Interviewer: The target is Lsm2, an LSM complex subunit from Schizosaccharomyces pombe: MLFYSFFKTLIDTEVTVELKNDMSIRGILKSVDQFLNVKLENISVVDASKYPHMAAVKDLFIRGSVVRYVHMSSAYVDTILLADACRRDLANNKRQ

The starting minibinder has 63 residues: MSEWSIEKEYVPGPGGRKAILRLRYLLRNGSPIRIEVEADEKDADKIAAAFVEFFKAALEEDQ

Here is the predicted structure of the unmutated complex.
Amino acid sequence: MLFYSFFKTLIDTEVTVELKNDMSIRGILKSVDQFLNVKLENISVVDASKYPHMAAVKDLFIRGSVVRYVHMSSAYVDTILLADACRRDLANNKRQ
Amino acid sequence: MSEWSIEKEYVPGPGGRKAILRLRYLLRNGSPIRIEVEADEKDADKIAAAFVEFFKAALEEDQ
Repeated sequence: MLFYSFFKTLIDTEVTVELKNDMSIRGILKSVDQFLNVKLENISVVDASKYPHMAAVKDLFIRGSVVRYVHMSSAYVDTILLADACRRDLANNKRQ
Repeated sequence: MSEWSIEKEYVPGPGGRKAILRLRYLLRNGSPIRIEVEADEKDADKIAAAFVEFFKAALEEDQ
């Protein structure tokens, strides 16, 4: 799936994930799976005083089904990959 | 129901206008993927065009 491949390019970059319950979590994307479940590390919760039970949490697994949106800076968007989706096969580097 | 959409909103920023690209793509199972990209105004059209090509490729793969 092209979206799984796209999100893998964001591994080790900072993203902010807004959940359907309105909580926003900023952290470093460390893993994504084929269902777009994600793991964030070094997290900080936006408006952290509203969520005191999150104060000690540093790493978080988030199911894709609870994500409202993923926010990112354009600095981490690979426009070459996006514009030429046929080049996703070249990411393996095995045929060149 | 549209397969995908890209909306662009300009907002004020410290160095001039920023663009917020709001991207939506409907997966085959009916679930939407929603992405927001914050970009400088000058970069927004290039990034949006790249996402258009990406969504077209994703639709071809789904068919």

How does it sit?

Designer: Its third strand pairs with a target strand, making backbone hydrogen bonds to Val70 and Met72. The binder's Ile33, Ile35 and helix residues Phe51, Phe54 and Phe55 cover a hydrophobic patch that includes target Phe3, Phe6 and Leu82. All structures and binding changes here are computed predictions, not laboratory measurements.

Interviewer: Binder Glu36, on the pairing strand, lies against target Tyr69 and His71. Would ordering E36A give me a better binder?

Designer: Yes, a far better one is predicted, and it becomes the incumbent. Alanine keeps those contacts and the backbone bonds. Binder Arg22 reaches target Tyr69, while binder Glu38 loses its hydrogen bond to target His71. A small, uncharged side chain probably fits more comfortably beside these rings.

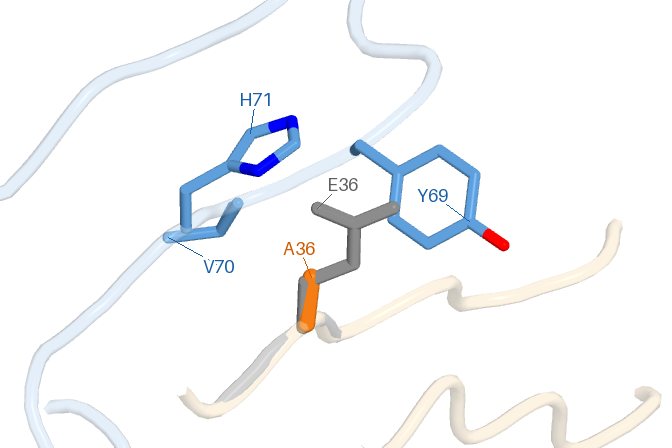
E36A is shown with the old side chain gray, the new one orange, and target Tyr69, Val70 and His71 blue. Dashes in these pictures mark polar contacts in a single prediction; the text goes by what most predictions agree on, which may be fewer bonds.

Interviewer: Phe55, on the binder's helix, touches target Phe3. Will the target be bound less tightly after F55R?

Designer: Yes, far less tightly in the prediction. Arginine finds no lasting contact, and binder Ile33 also loses target Phe3. A charged group is probably a poor substitute for a ring in this hydrophobic cluster.

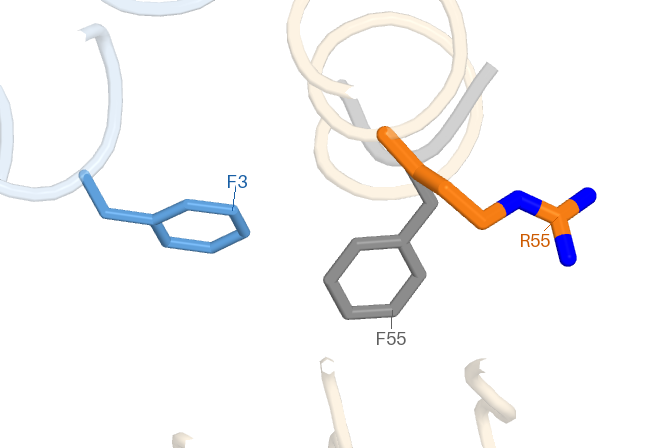
F55R is shown with target Phe3.

Interviewer: Binder Arg34 touches target Tyr69 and pairs with Val70, while binder Ala50, on the helix, meets target Thr79 and Leu82. Is R34I/A50F a gain-of-binding variant?

Designer: No, it shows a large predicted loss. The binder cannot be placed reliably, so there are no new contacts to read. Phenylalanine might crowd the interface, but either edit could be responsible.

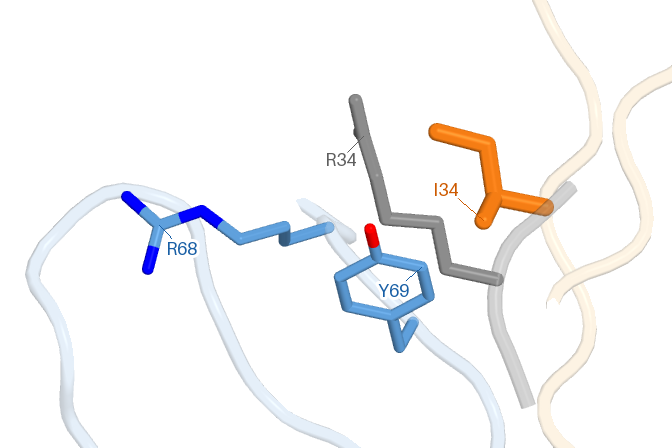
R34I is shown with target Arg68 and Tyr69.

Interviewer: Ile47, on the binder's helix, grazes target Ser74 and Thr79. Would I47L give me a better binder?

Designer: No, the prediction is probably worse. Leucine settles against target Val77, and binder Arg22 leaves target Tyr69. The different branching may shift how the helix sits.

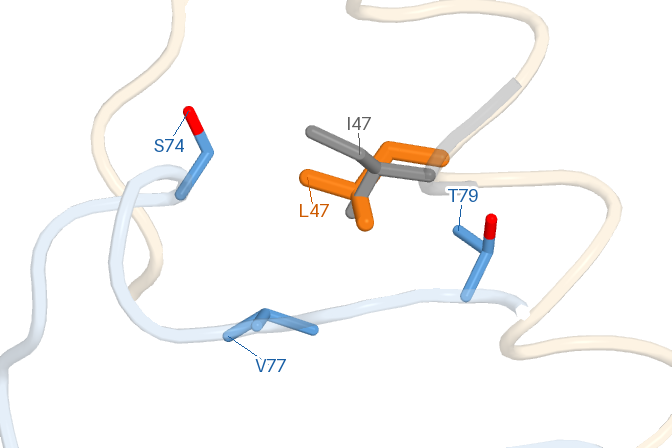
I47L is shown with target Ser74, Val77 and Thr79.

Interviewer: R34G removes the binder side chain resting on target Tyr69. Will the target be held less tightly?

Designer: No, about equally tightly, as modelled. The backbone bond to target Val70 survives, binder Arg24 reaches target Tyr69, and binder Arg22 forms a salt bridge with target Glu18. These neighbours may compensate, but the incumbent keeps Arg34.

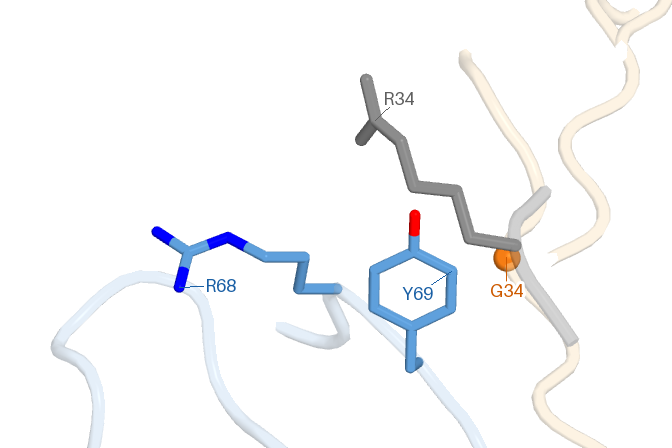
R34G is shown with target Arg68 and Tyr69.

Interviewer: Binder Ala36 sits against target Tyr69 and His71. Should A36S count as a gain of binding?

Designer: No, it is predicted to be neutral. Serine keeps the contacts and adds a hydrogen bond to target His71, suggesting that small size matters more than that bond.

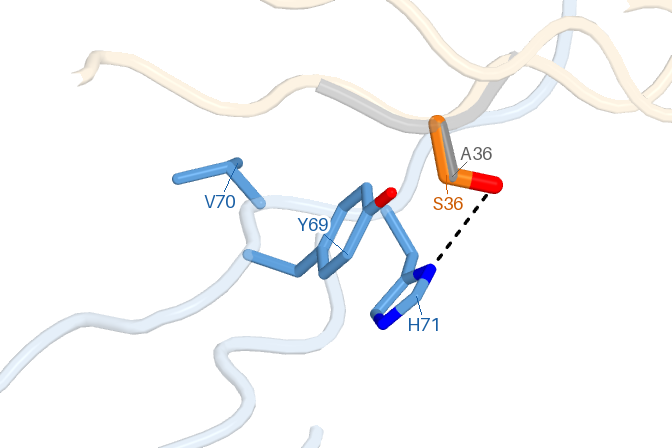
A36S is shown with target Tyr69, Val70 and His71.

Interviewer: Phe51, on the binder's helix, nestles among target Phe6, Val77 and Leu82. Would ordering F51M get me a better binder?

Designer: No, a far worse one is expected. Methionine trades those partners for target Leu81, and binder Phe54 loses target Leu82. A flexible chain probably cannot fill the space as the broad ring does.

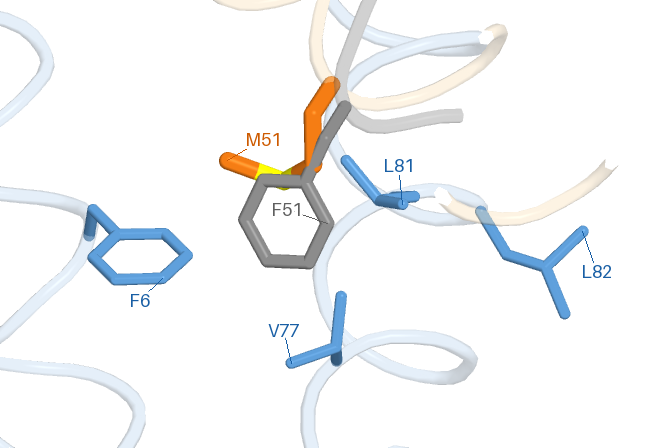
F51M is shown with target Phe6, Val77, Leu81 and Leu82.

Interviewer: Binder Ala36 touches target Tyr69 and His71, while Lys46, on the binder's helix, has no stable target partner. Will binding be weaker after A36E/K46R?

Designer: Yes, predicted binding is far weaker. The glutamate hydrogen-bonds to target His71 and the arginine skims target Thr79, but binder Arg22 loses target Tyr69. I suspect the glutamate, since removing it alone helps so much.

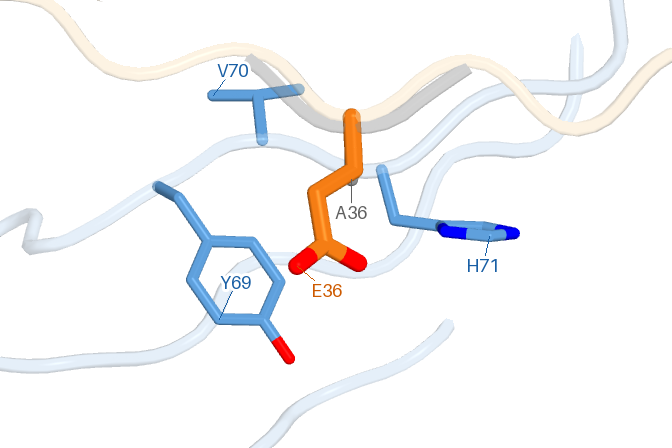
A36E is shown with target Tyr69, Val70 and His71.

Interviewer: Binder Asp40, on the pairing strand, brushes target Ser74, and binder Glu53, on the helix, makes no consistent contact. Is D40P/E53L a gain-of-binding variant?

Designer: Yes, a slight gain is predicted, and both edits join E36A in the incumbent. Proline still brushes target Ser74, while leucine just reaches target Ala83 and Cys86. Stiffening the backbone or adding hydrophobic surface could help, but neither edit is isolated.

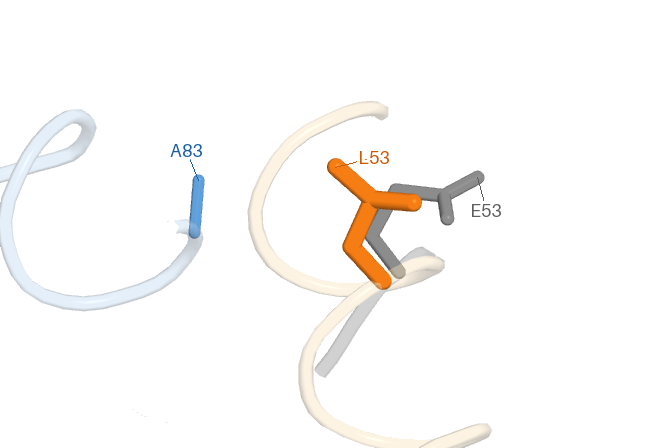
E53L is shown with target Ala83.

Interviewer: Glu61, late in the binder's helix, touches target Met1 and hydrogen-bonds to the backbone of target Leu2. Will E61K loosen binding?

Designer: No, computed binding is about equally tight. Lysine rests against target Leu2 without the hydrogen bond, so that bond seems dispensable.

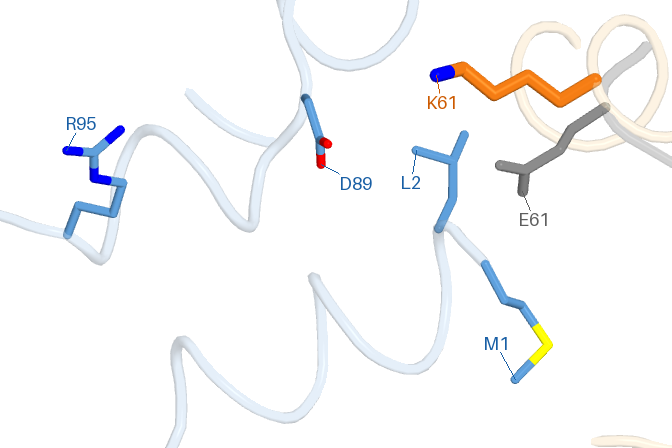
E61K is shown with target Met1, Leu2, Asp89 and Arg95.

Interviewer: Would E61L, replacing that same glutamate beside target Met1 and Leu2, give me a better binder?

Designer: No, an equivalent one is predicted. Leucine also meets target Leu2. With acidic, basic and hydrophobic residues faring alike, this position probably contributes little.

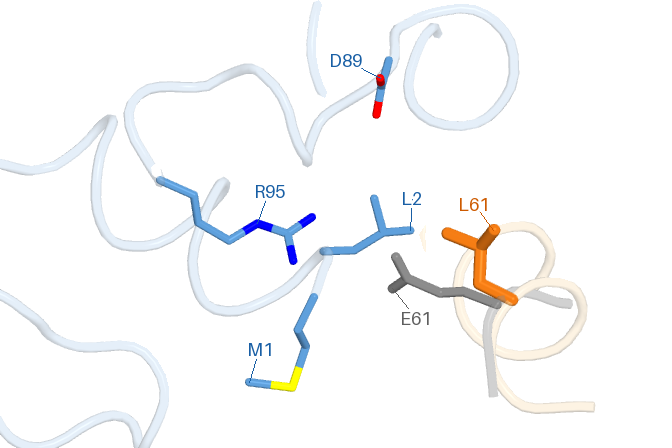
E61L is shown with target Met1, Leu2, Asp89 and Arg95.

Interviewer: On the binder's helix, Lys46 now grazes target Thr79, and binder Glu60 has no regular partner. Does K46R/E60A gain binding?

Designer: No, the modelled effect is neutral. Arginine hydrogen-bonds to target Thr79 and alanine skims target Asp89, while binder Ala57 loses target Cys86. These small changes may cancel.

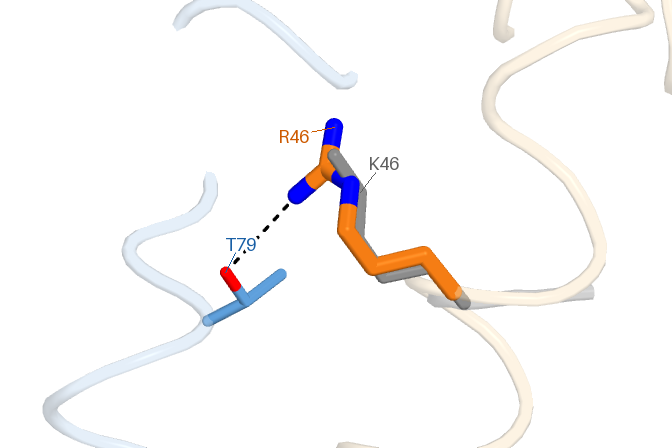
K46R is shown with target Thr79.

Interviewer: Would ordering K46R alone, at that light contact with target Thr79, improve on the incumbent?

Designer: No, expect an equivalent binder. The hydrogen bond to target Thr79 appears again, but binder Ile47 loses that residue, so one contact may simply replace another.

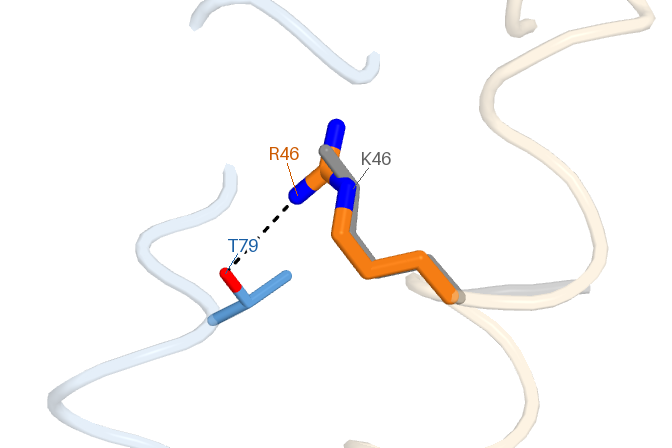
K46R is shown beside target Thr79.

Interviewer: Binder Ala39, on the pairing strand, only just reaches target Ser74. Will the target be bound less tightly after A39Y?

Designer: Yes, far less tightly by prediction. Tyrosine still only brushes target Ser74, while binder Ile47 and Ala50 lose target Thr79 and Leu82, respectively. The bulky ring may displace the binder's helix.

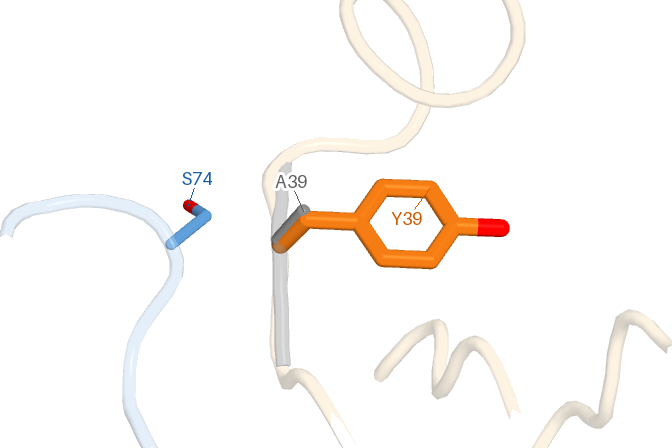
A39Y is shown with target Ser74.

Interviewer: Binder Ala36 meets target Tyr69 and His71, and binder Leu53 lightly touches target Ala83 and Cys86. Should A36E/L53E be considered a gain-of-binding variant?

Designer: No, it loses a great deal of predicted binding. Binder Glu36 and Glu38 both hydrogen-bond to target His71, and binder Glu53 grazes target Cys86. Glutamate at 36 is again the likelier cause, though both edits may contribute.

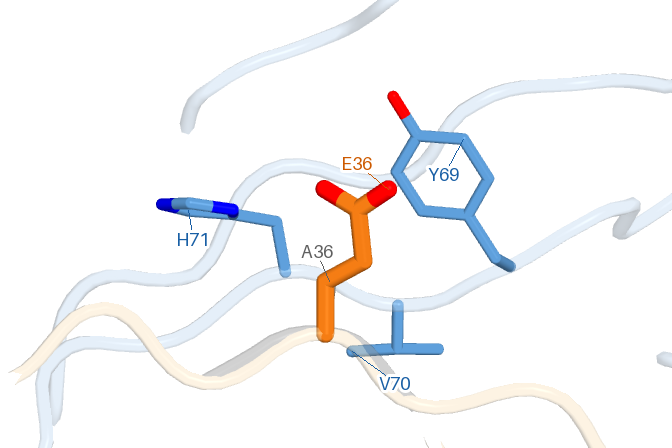
A36E is shown with target Tyr69, Val70 and His71.

Interviewer: Binder Ser31, early in the pairing strand, has no settled target contact. Would S31R give me a better binder?

Designer: Yes, a slightly better one is predicted, and it becomes the incumbent. Arginine lies against target Gly64 and hydrogen-bonds to the backbones of target Phe35 and Gly64. Its length probably extends the interface beyond serine's reach.

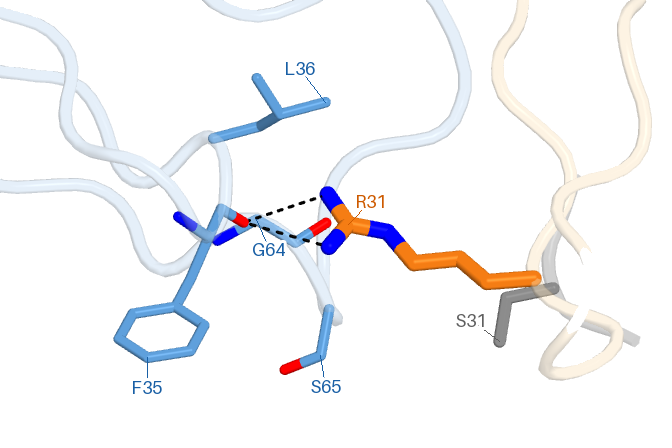
S31R is shown with target Phe35, Leu36, Gly64 and Ser65.

Interviewer: Leu27, on the binder's second strand, brushes target Phe3. Binder Arg34 now touches target Arg68 and Tyr69. Will L27M/R34I weaken binding?

Designer: Yes, greatly, in the prediction. Methionine meets target Met1, and isoleucine keeps target Tyr69 and the strand pairing, but binder Arg31 loses target Gly64. Since glycine is tolerated at 34, isoleucine's branched shape is more suspect than the missing arginine, though R34I never appears alone.

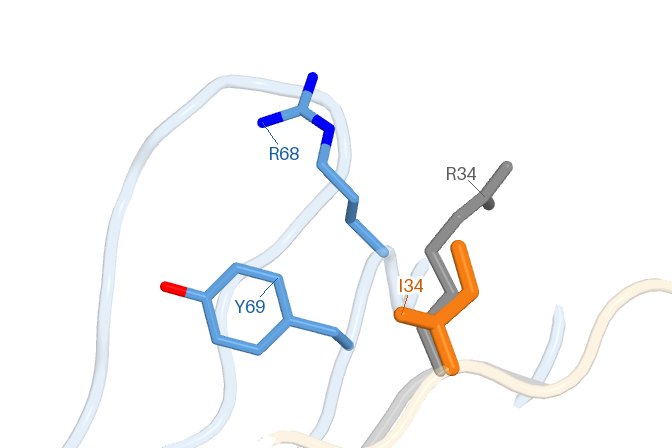
R34I is shown with target Arg68 and Tyr69.

Interviewer: Binder Ile47 now rests against target Thr79. Is I47L a gain of binding on this incumbent?

Designer: No, it loses predicted binding. Leucine only skims target Ser74 and Val77, while binder Ala50 and Phe54 lose target Thr79 and Phe6, respectively. Again, isoleucine's shape seems to seat the helix better.

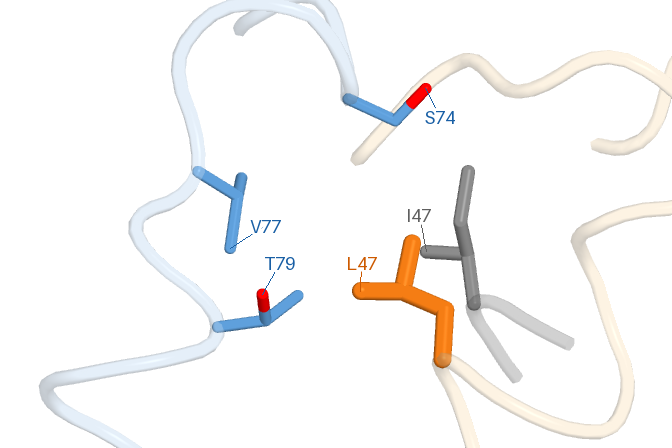
I47L is shown with target Ser74, Val77 and Thr79.

Interviewer: The binder's own Met1 sits in a loop without a lasting target contact. Would ordering M1H give me a better binder?

Designer: No, an equivalent one is predicted. Histidine finds no partner either, probably because it is too far from the interface.

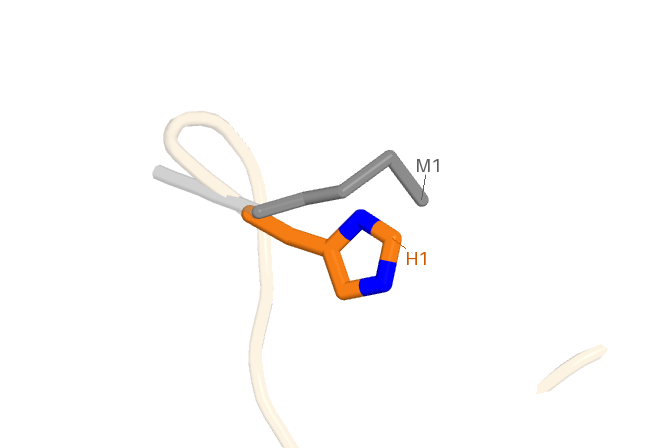
M1H is shown with no target residue close enough to draw.

Interviewer: Which design comes out best overall?

Designer: The one carrying S31R/E36A/D40P/E53L, with a confidently modelled interface and far better predicted binding than the start: MSEWSIEKEYVPGPGGRKAILRLRYLLRNGRPIRIAVEAPEKDADKIAAAFVLFFKAALEEDQ

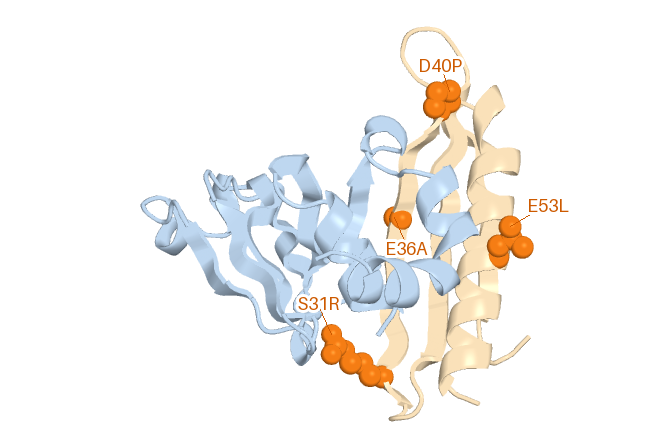
The final complex shows the target in pale blue, the binder in pale orange, and side chains differing from the start as orange spheres.

Interviewer: What does this target want from a binder?

Designer: The predictions favor a strand whose positions 34, 36 and 38 pair with the backbone of target Val70, Met72 and Ser74. The clearest gain comes from a small residue at binder position 36, where alanine or serine suits target Tyr69 and His71.

They also favor hydrophobic cover for target Phe3, Phe6, Val77 and Leu82, with aromatic rings at binder positions 51 and 55 and isoleucine nearby at 47. Binder Ile33, Ile35 and Phe54 share that work, judging by contacts alone. Smaller gains come at the edges, from arginine at 31 and from proline at 40 together with leucine at 53.

On the binder, the predictions argue against glutamate at 36, tyrosine at 39, leucine at 47, methionine at 51 and arginine at 55, and less certainly against isoleucine at 34 or phenylalanine at 50. An extra hydrogen bond often leaves predicted binding unchanged, so strand fit and hydrophobic packing come first.